Mutating a minibinder against a bacterial carboxypeptidase regulatory-like protein

The target is a bacterial carboxypeptidase regulatory-like domain-containing protein, or possibly one domain of it. Its site combines strand residues with loops rich in proline, aromatic and acidic side chains.

Target sequence: MMTPLRQSQTLLICAAIGCLVLFQGCGKNDPRKNRISGTITYRGQPVPAGSITFIPDASKGNSGPAVTIQFENGRYDSRTSGVGHIGGPHKVRITGLTGKDSGDEFFPQGTLLFPDYETSADLPTGPSEQNFVIPDDWVLPPPTPNQPYEGP

Starting binder, 72 residues in three helices and their loops: SEEEFQAKYEELRAELYQLPLMLAQLEIIEDEEERAALERQARAARRYLRRERREPRPVMERVLRDNFQKPQ

Predicted complex (target, then binder):
């Protein structure tokens, strides 16, 4: 007795629909509910542009999604990204840019003001303010000698 | 998967980061020969980015938007 081909196609379609339903549900329960804002300064001045990323610190038993918040004029606010953080220990990564718009295709906010700065913070649940100061001696490294950049 | 996306995101971010680093270093190099070498490296990196942008690449566009472009 031959099995109808439509039975196999029906099972594949149902599996695809089930996968789509599960995927759509993932975003609905985003744990990044804690708002955060603050200032970012370097050598006594607001960092003109950049981003701050809060990464749950797995080495301290925290896990979950990170958040990246773009900022200008040395002020960041998680409301601009639409999500906050998950609370608890985080690694913090700060990228600072000169803010000088040269018309560059890729980098309209200029180039690095300092190398990516990393630090740690224990983030409270609920709304909070966390201000960051980049150390005065955190400066761009000298260039690496003559290595061609070829990409991946 | 979300893990694969995040791994690719961080890989691309690390590579894209090299170009604004080189451009910033060009502002402070005084030696003409070292400046010329770094300018060649930066041109090569820019050619690479243009090649990668010819097709829609949601991960690369997300990295650029998140880290180097104006807030939405």
């Amino acid at each position: 007795m031959m099995t109808p081909l439509r039975q196999s196609q029906t099972l594949l379609i149902c599996a695809a629909i089930g996968c789509l339903v599960l995927f759509q549900g993932c975003g609905k329960n985003d744990p990044r509910k804690n708002r955060i804002s603050g200032t970012i300064t370097y050598r006594g001045q607001p960092v003109p542009a950049g981003s701050i990323t809060f990464i749950p610190d797995a080495s301290k038993g925290n896990s979950g999604p990170a958040v990246t918040i773009q900022f200008e004029n040395g002020r960041y606010d998680s409301r601009t990204s639409g999500v906050g953080h998950i609370g608890g220990p985080h690694k913090v990564r700060i990228t600072g840019l000169t803010g000088k718009d040269s018309g560059d295709e890729f980098f309209p906010q200029g180039t690095l003001l300092f190398p990516d700065y990393e630090t740690s913070a224990d983030l409270p649940t609920g709304p909070s303010e966390q201000n960051f100061v980049i150390p005065d001696d955190w400066v761009l490294p000298p260039p690496t000698p003559n290595q061609p950049y070829e990409g991946p | 998967s979300e893990e694969e996306f995040q791994a690719k995101y961080e890989e691309l971010r690390a590579e894209l980061y090299q170009l604004p680093l080189m451009l910033a270093q060009l502002e402070i190099i005084e030696d003409e020969e070292e400046r010329a070498a770094l300018e060649r490296q930066a041109r090569a990196a820019r050619r690479y980015l243009r090649r990668e942008r010819r097709e829609p690449r949601p991960v690369m566009e997300r990295v650029l938007r998140d880290n180097f472009q104006k807030p939405q």

All complexes here are computer models, and the binding outcomes drawn from them are predictions, not measurements. Mutations are always in the binder, and each design is built on and compared with the reference, the best design so far.

1. What follows from p.Ala24Leu, p.Arg46Gln and p.Arg53Lys, when Ala24 rests against target Leu112 and Leu140, both arginines touch target Phe106, and Arg46 forms a salt bridge with target Asp104? The design is predicted to bind much more weakly. It yields no reliable pose, so crowding at position 24 and loss of the salt bridge are only possible causes.

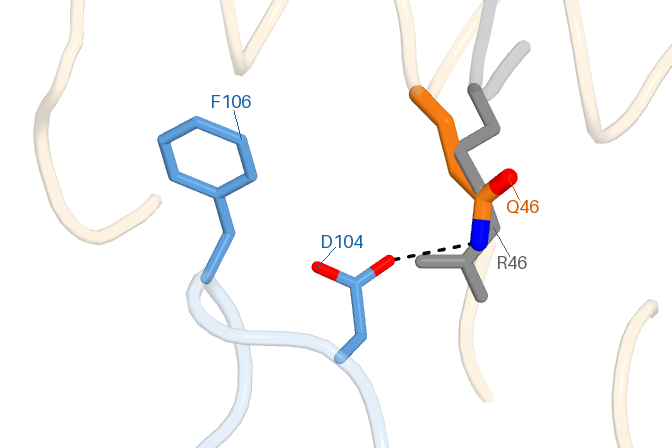
The p.Arg46Gln site, with the old side chain gray, the new one orange, and target Asp104 and Phe106 blue. Throughout, dashed lines are the polar contacts of just the one model drawn; some don't hold up in repeat predictions, and the text doesn't count them.

2. Binder Pro20 in helix 1 touches target Phe107, and Asp66 in helix 3 touches target Thr68. How do p.Pro20Tyr and p.Asp66Ser fare? They are expected to reduce affinity sharply. Tyr20 reaches target Leu97, Phe107, Leu112 and the Gly110 backbone, but Ser66 only grazes Thr68, and binder Glu10 loses its salt bridge to target Arg93. Accommodating the large ring may cost contacts elsewhere.

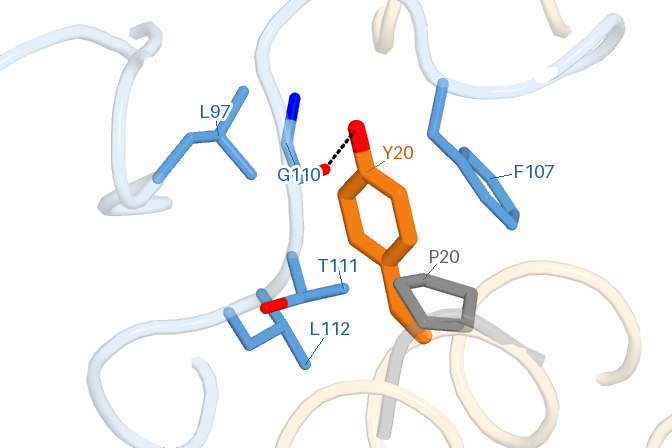
The p.Pro20Tyr site with target Leu97, Phe107, Gly110 and Leu112.

3. What about p.Tyr17Gln, p.Arg53Tyr and p.Asn67Gly? Tyr17 lies against target Leu112 and Asp116, hydrogen-bonding to the latter's backbone; Arg53 touches target Phe106, and Asn67 skims the target's strands. Predicted binding is far weaker, with no dependable pose. Removing a well-seated ring or loosening helix 3 with glycine could be responsible.

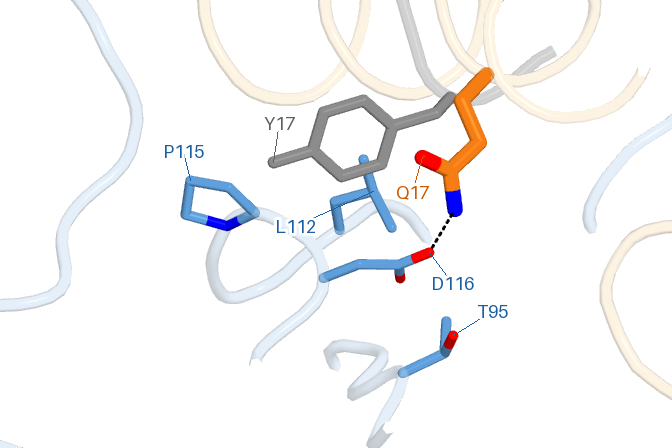
The p.Tyr17Gln site with target Leu112, Pro115 and Asp116.

4. Binder Met22 brushes target Tyr149, while Gln41 in helix 2 hydrogen-bonds to the backbone of target Gln147. What do p.Met22Trp and p.Gln41Leu do? They are expected to reduce affinity greatly, and the binder's placement becomes uncertain. Leucine's side chain cannot supply that hydrogen bond, and tryptophan may be too bulky.

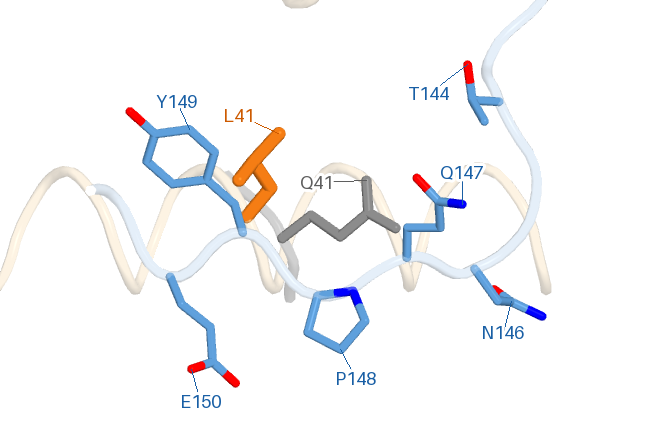
The p.Gln41Leu mutation overlaid on the reference pose, with target Asn146, Gln147 and Tyr149.

5. How does the binder respond to p.Glu15Leu and p.Ala24Lys, where Glu15 contacts target Tyr149 and Pro152, and Ala24 faces target Leu112 and Leu140? It is predicted to bind much more weakly. No trustworthy pose emerges, but a long, charged lysine plausibly fits poorly against two leucines.

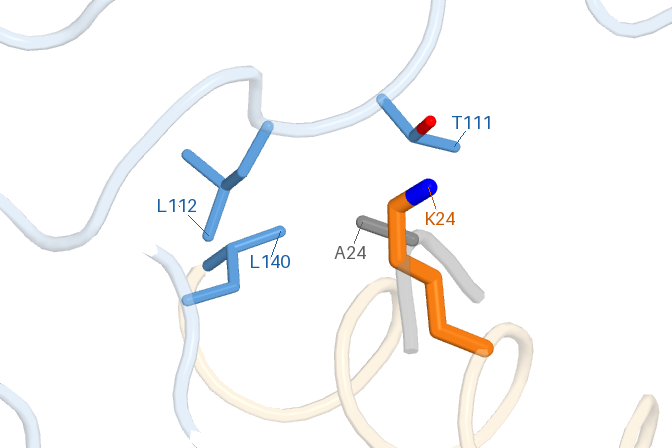
The p.Ala24Lys site with target Thr111, Leu112 and Leu140.

6. What does p.Ala24Ile do alone, facing those same target leucines? This single mutation is expected to reduce affinity steeply. Ile24 only grazes target Leu140, the binder shifts, and its Tyr17 loses contact with target Asp116. Position 24 seems to have room only for a small side chain, which also fits the leucine and lysine designs.

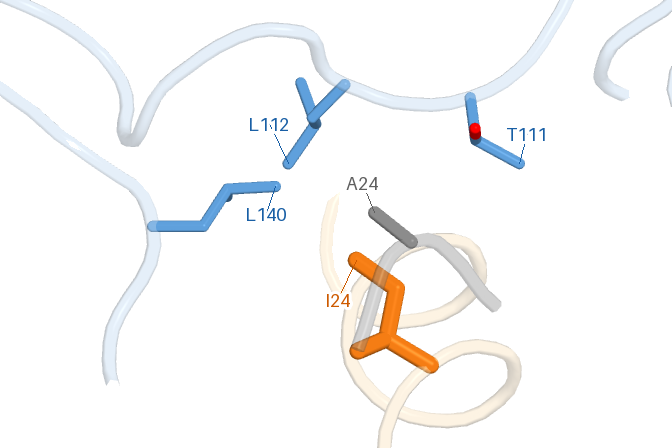
The p.Ala24Ile site with target Thr111, Leu112 and Leu140.

7. Binder Glu10 pairs with target Arg93, Pro20 touches target Phe107, and Arg50 pairs with target Glu105 while touching Phe106. What comes of p.Glu10Gln, p.Pro20Asn and p.Arg50Phe? The design is predicted to bind more tightly and becomes the reference. Both salt bridges go, and Gln10 has no lasting contact, though Phe50 still meets target Phe106. Asn20 nestles against target Phe107, Thr111 and Leu112 and hydrogen-bonds to the Gly110 and Leu112 backbone. A compact amide may suit this loop better than tyrosine, although its contribution is not isolated.

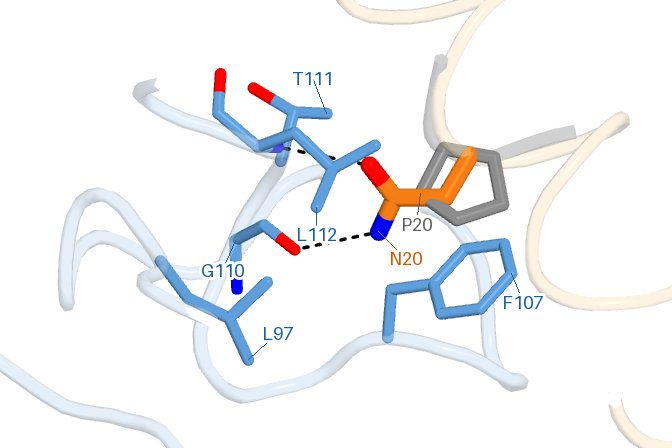
The p.Pro20Asn site with target Phe107, Gly110, Thr111 and Leu112.

8. What is the effect of p.Arg13Phe, p.Leu19Arg and p.Gln41Ser? Arg13 bonds to target Thr95 and Asp116 beside Arg93, Leu19 touches target Phe107, and Gln41 now only skims target residues 144–147. Affinity is expected to fall greatly, and no pose is convincing. Lost polar bonds at position 13 or a new charge at 19 may contribute.

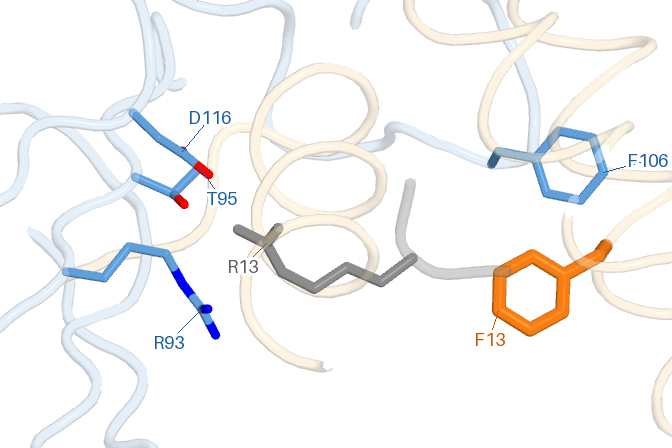
The p.Arg13Phe mutation overlaid on the reference pose, with target Arg93, Thr95 and Asp116.

9. In helix 3, binder Asn67 lightly touches the target's strands, and Phe68 lies against target Leu97 and Phe107. How do p.Asn67Val and p.Phe68Leu compare? Much weaker binding is predicted. Val67 makes little contact, and Leu68 keeps Phe107 but loses Leu97; binder Arg13 also releases target Arg93 and Thr95. The phenyl ring may be needed to span this hydrophobic patch, and valine is a poor helix former.

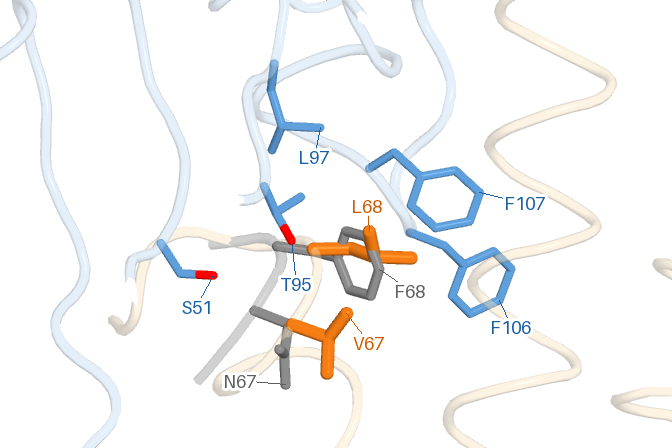
The p.Phe68Leu and p.Asn67Val sites with target Ser51, Thr95, Leu97 and Phe107.

10. What happens with p.Leu19Val, p.Gln25Phe and p.Tyr48Arg? Leu19 touches target Phe107, Gln25 hydrogen-bonds to the target Pro141 backbone and touches Pro143, and Tyr48 brushes target Tyr149. The design is predicted to bind more weakly. Val19 keeps its contact, Arg48 finds no stable partner, and Phe25 rests on target Pro142 and Pro143. That packing may not repay the lost hydrogen bond.

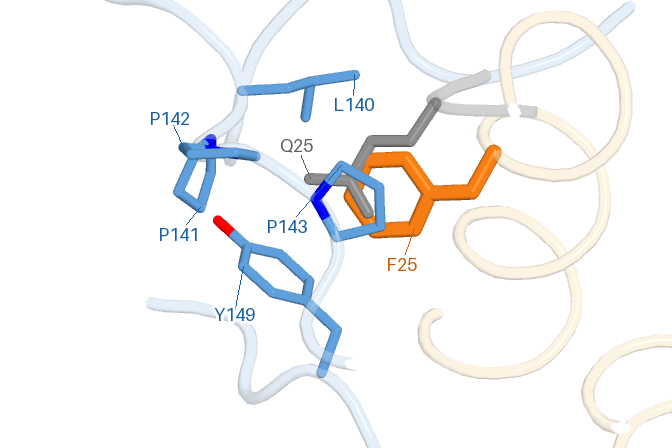
The p.Gln25Phe site with target Pro141, Pro142 and Pro143.

11. Binder Leu19 meets target Phe107, and Lys70, in the binder's tail, meets target Gln109. What do p.Leu19Tyr and p.Lys70Pro bring? They are expected to enhance affinity, and both enter the reference. Tyr19 retains Phe107 and adds a hydrogen bond to target Asp104, while Pro70 stays against Gln109. Tyrosine may suit this mixed aromatic and acidic surface, and proline may stiffen the tail.

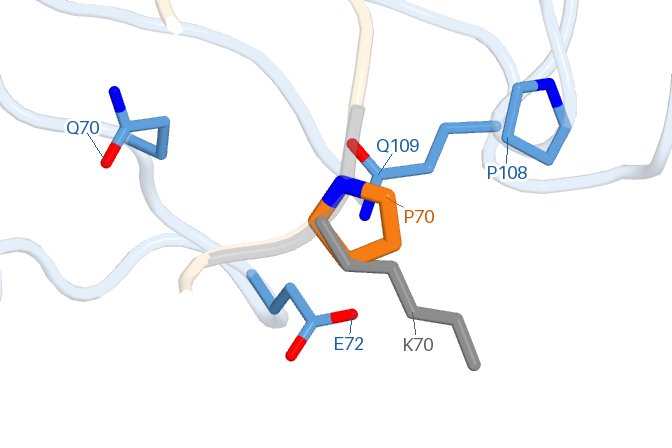
The p.Lys70Pro site with target Gln70, Glu72, Pro108 and Gln109.

12. How does p.Arg13Tyr fare, given that Arg13 has a salt bridge to target Asp116 and a hydrogen bond to Thr95 but sits beside the target's positive Arg93? Predicted affinity is about the same, and the reference stays. Tyr13 touches Arg93 and hydrogen-bonds to both other partners, which phenylalanine's side chain cannot do. Relief of charge repulsion may offset the lost salt bridge.

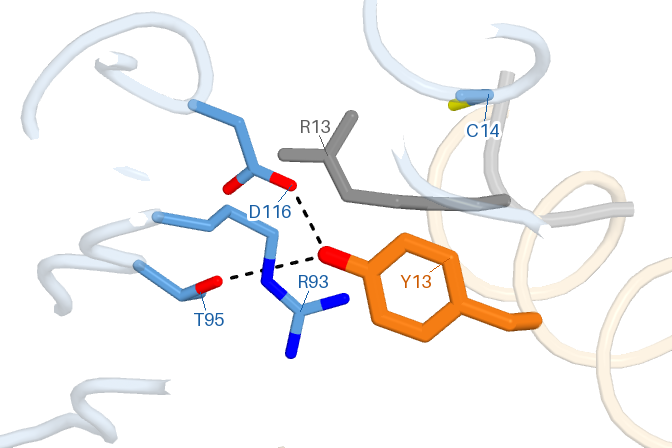
The p.Arg13Tyr site with target Arg93, Thr95 and Asp116.

13. Binder Tyr48 in helix 2 now leans on target Pro152. What does p.Tyr48Met change? Affinity is expected to hold roughly steady, so the reference keeps tyrosine. Met48 has no persistent contact, while binder Leu49 and Met60 pick up target Phe106. The Pro152 contact appears dispensable.

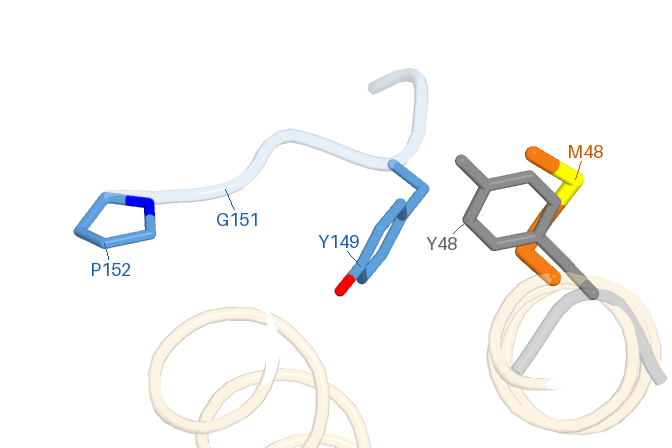
The p.Tyr48Met site with target Tyr149, Gly151 and Pro152.

14. What results from p.Leu64Ser, where the helix 3 leucine lies against target Phe106? The mutation is expected to reduce affinity. Ser64 still touches Phe106 and hydrogen-bonds to its backbone, but binder Gln69 loses its own bond there. Serine probably covers the aromatic ring less well while merely trading one hydrogen bond for another.

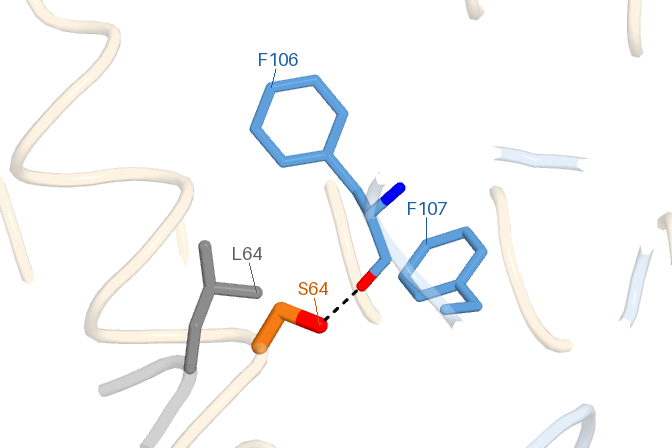
The p.Leu64Ser site with target Phe106 and Phe107.

15. Binder Ala44 touches target Tyr149, and Gln69 touches target Pro108 and bonds to the Phe106 backbone. Where do p.Ala44Arg and p.Gln69Met lead? Predicted binding is essentially unchanged, and neither is kept. Arg44 lacks a steady partner, and Met69 lies against Phe106 and Pro108. The binder shifts, and new helix 1 contacts with target Leu112 and Pro141 may balance the losses.

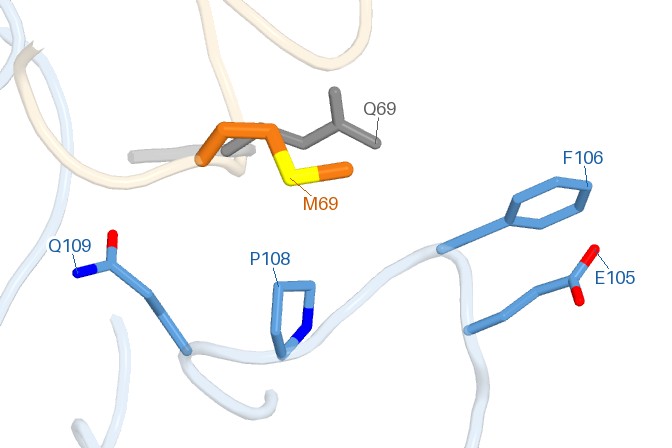
The p.Gln69Met site with target Phe106, Pro108 and Gln109.

16. What does p.Pro56His do in a binder loop, at a position with no stable target contact? The design is predicted to bind more tightly and becomes the reference. His56 has no stable contact either, so direct interactions do not explain the result. Binder Leu16, Tyr19 and Asn20 gain packing with target Phe107, Phe106 and Leu112, respectively, perhaps because a freer loop lets the helices settle.

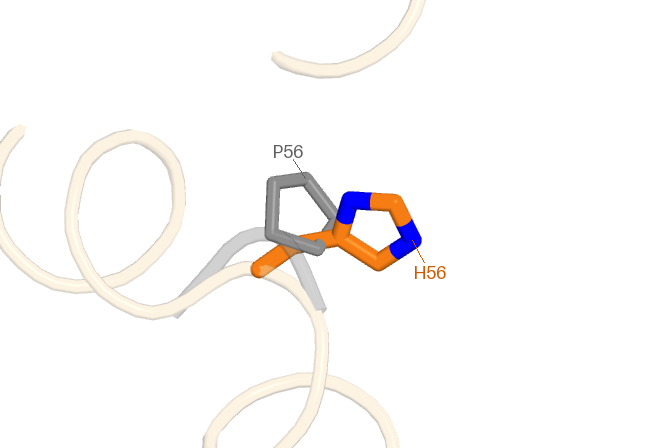
The p.Pro56His site, with no target residue near enough to draw.

Design 16 is the best overall and is predicted to bind far more tightly than the start. It carries p.Glu10Gln, p.Leu19Tyr, p.Pro20Asn, p.Arg50Phe, p.Pro56His and p.Lys70Pro.

Final sequence: SEEEFQAKYQELRAELYQYNLMLAQLEIIEDEEERAALERQARAARRYLFRERREHRPVMERVLRDNFQPPQ

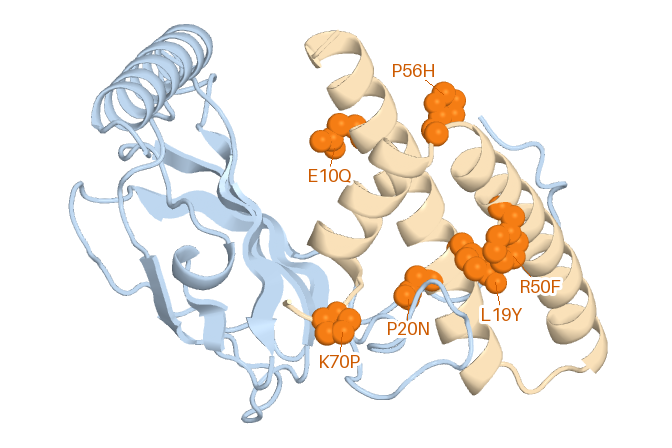
The final complex, with the target pale blue, the binder pale orange and the mutated side chains as orange spheres.

The predictions favor a binder that surrounds target Phe106 and Phe107 with sizeable hydrophobic side chains, here Leu16, Tyr19, Phe50, Leu64 and Phe68. They also favor hydrogen bonds to the target's loop backbone from binder Tyr17, Asn20, Gln25 and Gln41, though much of this evidence comes from combined mutations. Binder position 13 accepts arginine or tyrosine, both able to bond to target Thr95 and Asp116, position 48 tolerates methionine, and position 56 prefers histidine to proline. The clearest things to avoid are bulk at binder position 24 and a small polar residue at 64; stripping the rings from 17 or 68 also looks risky.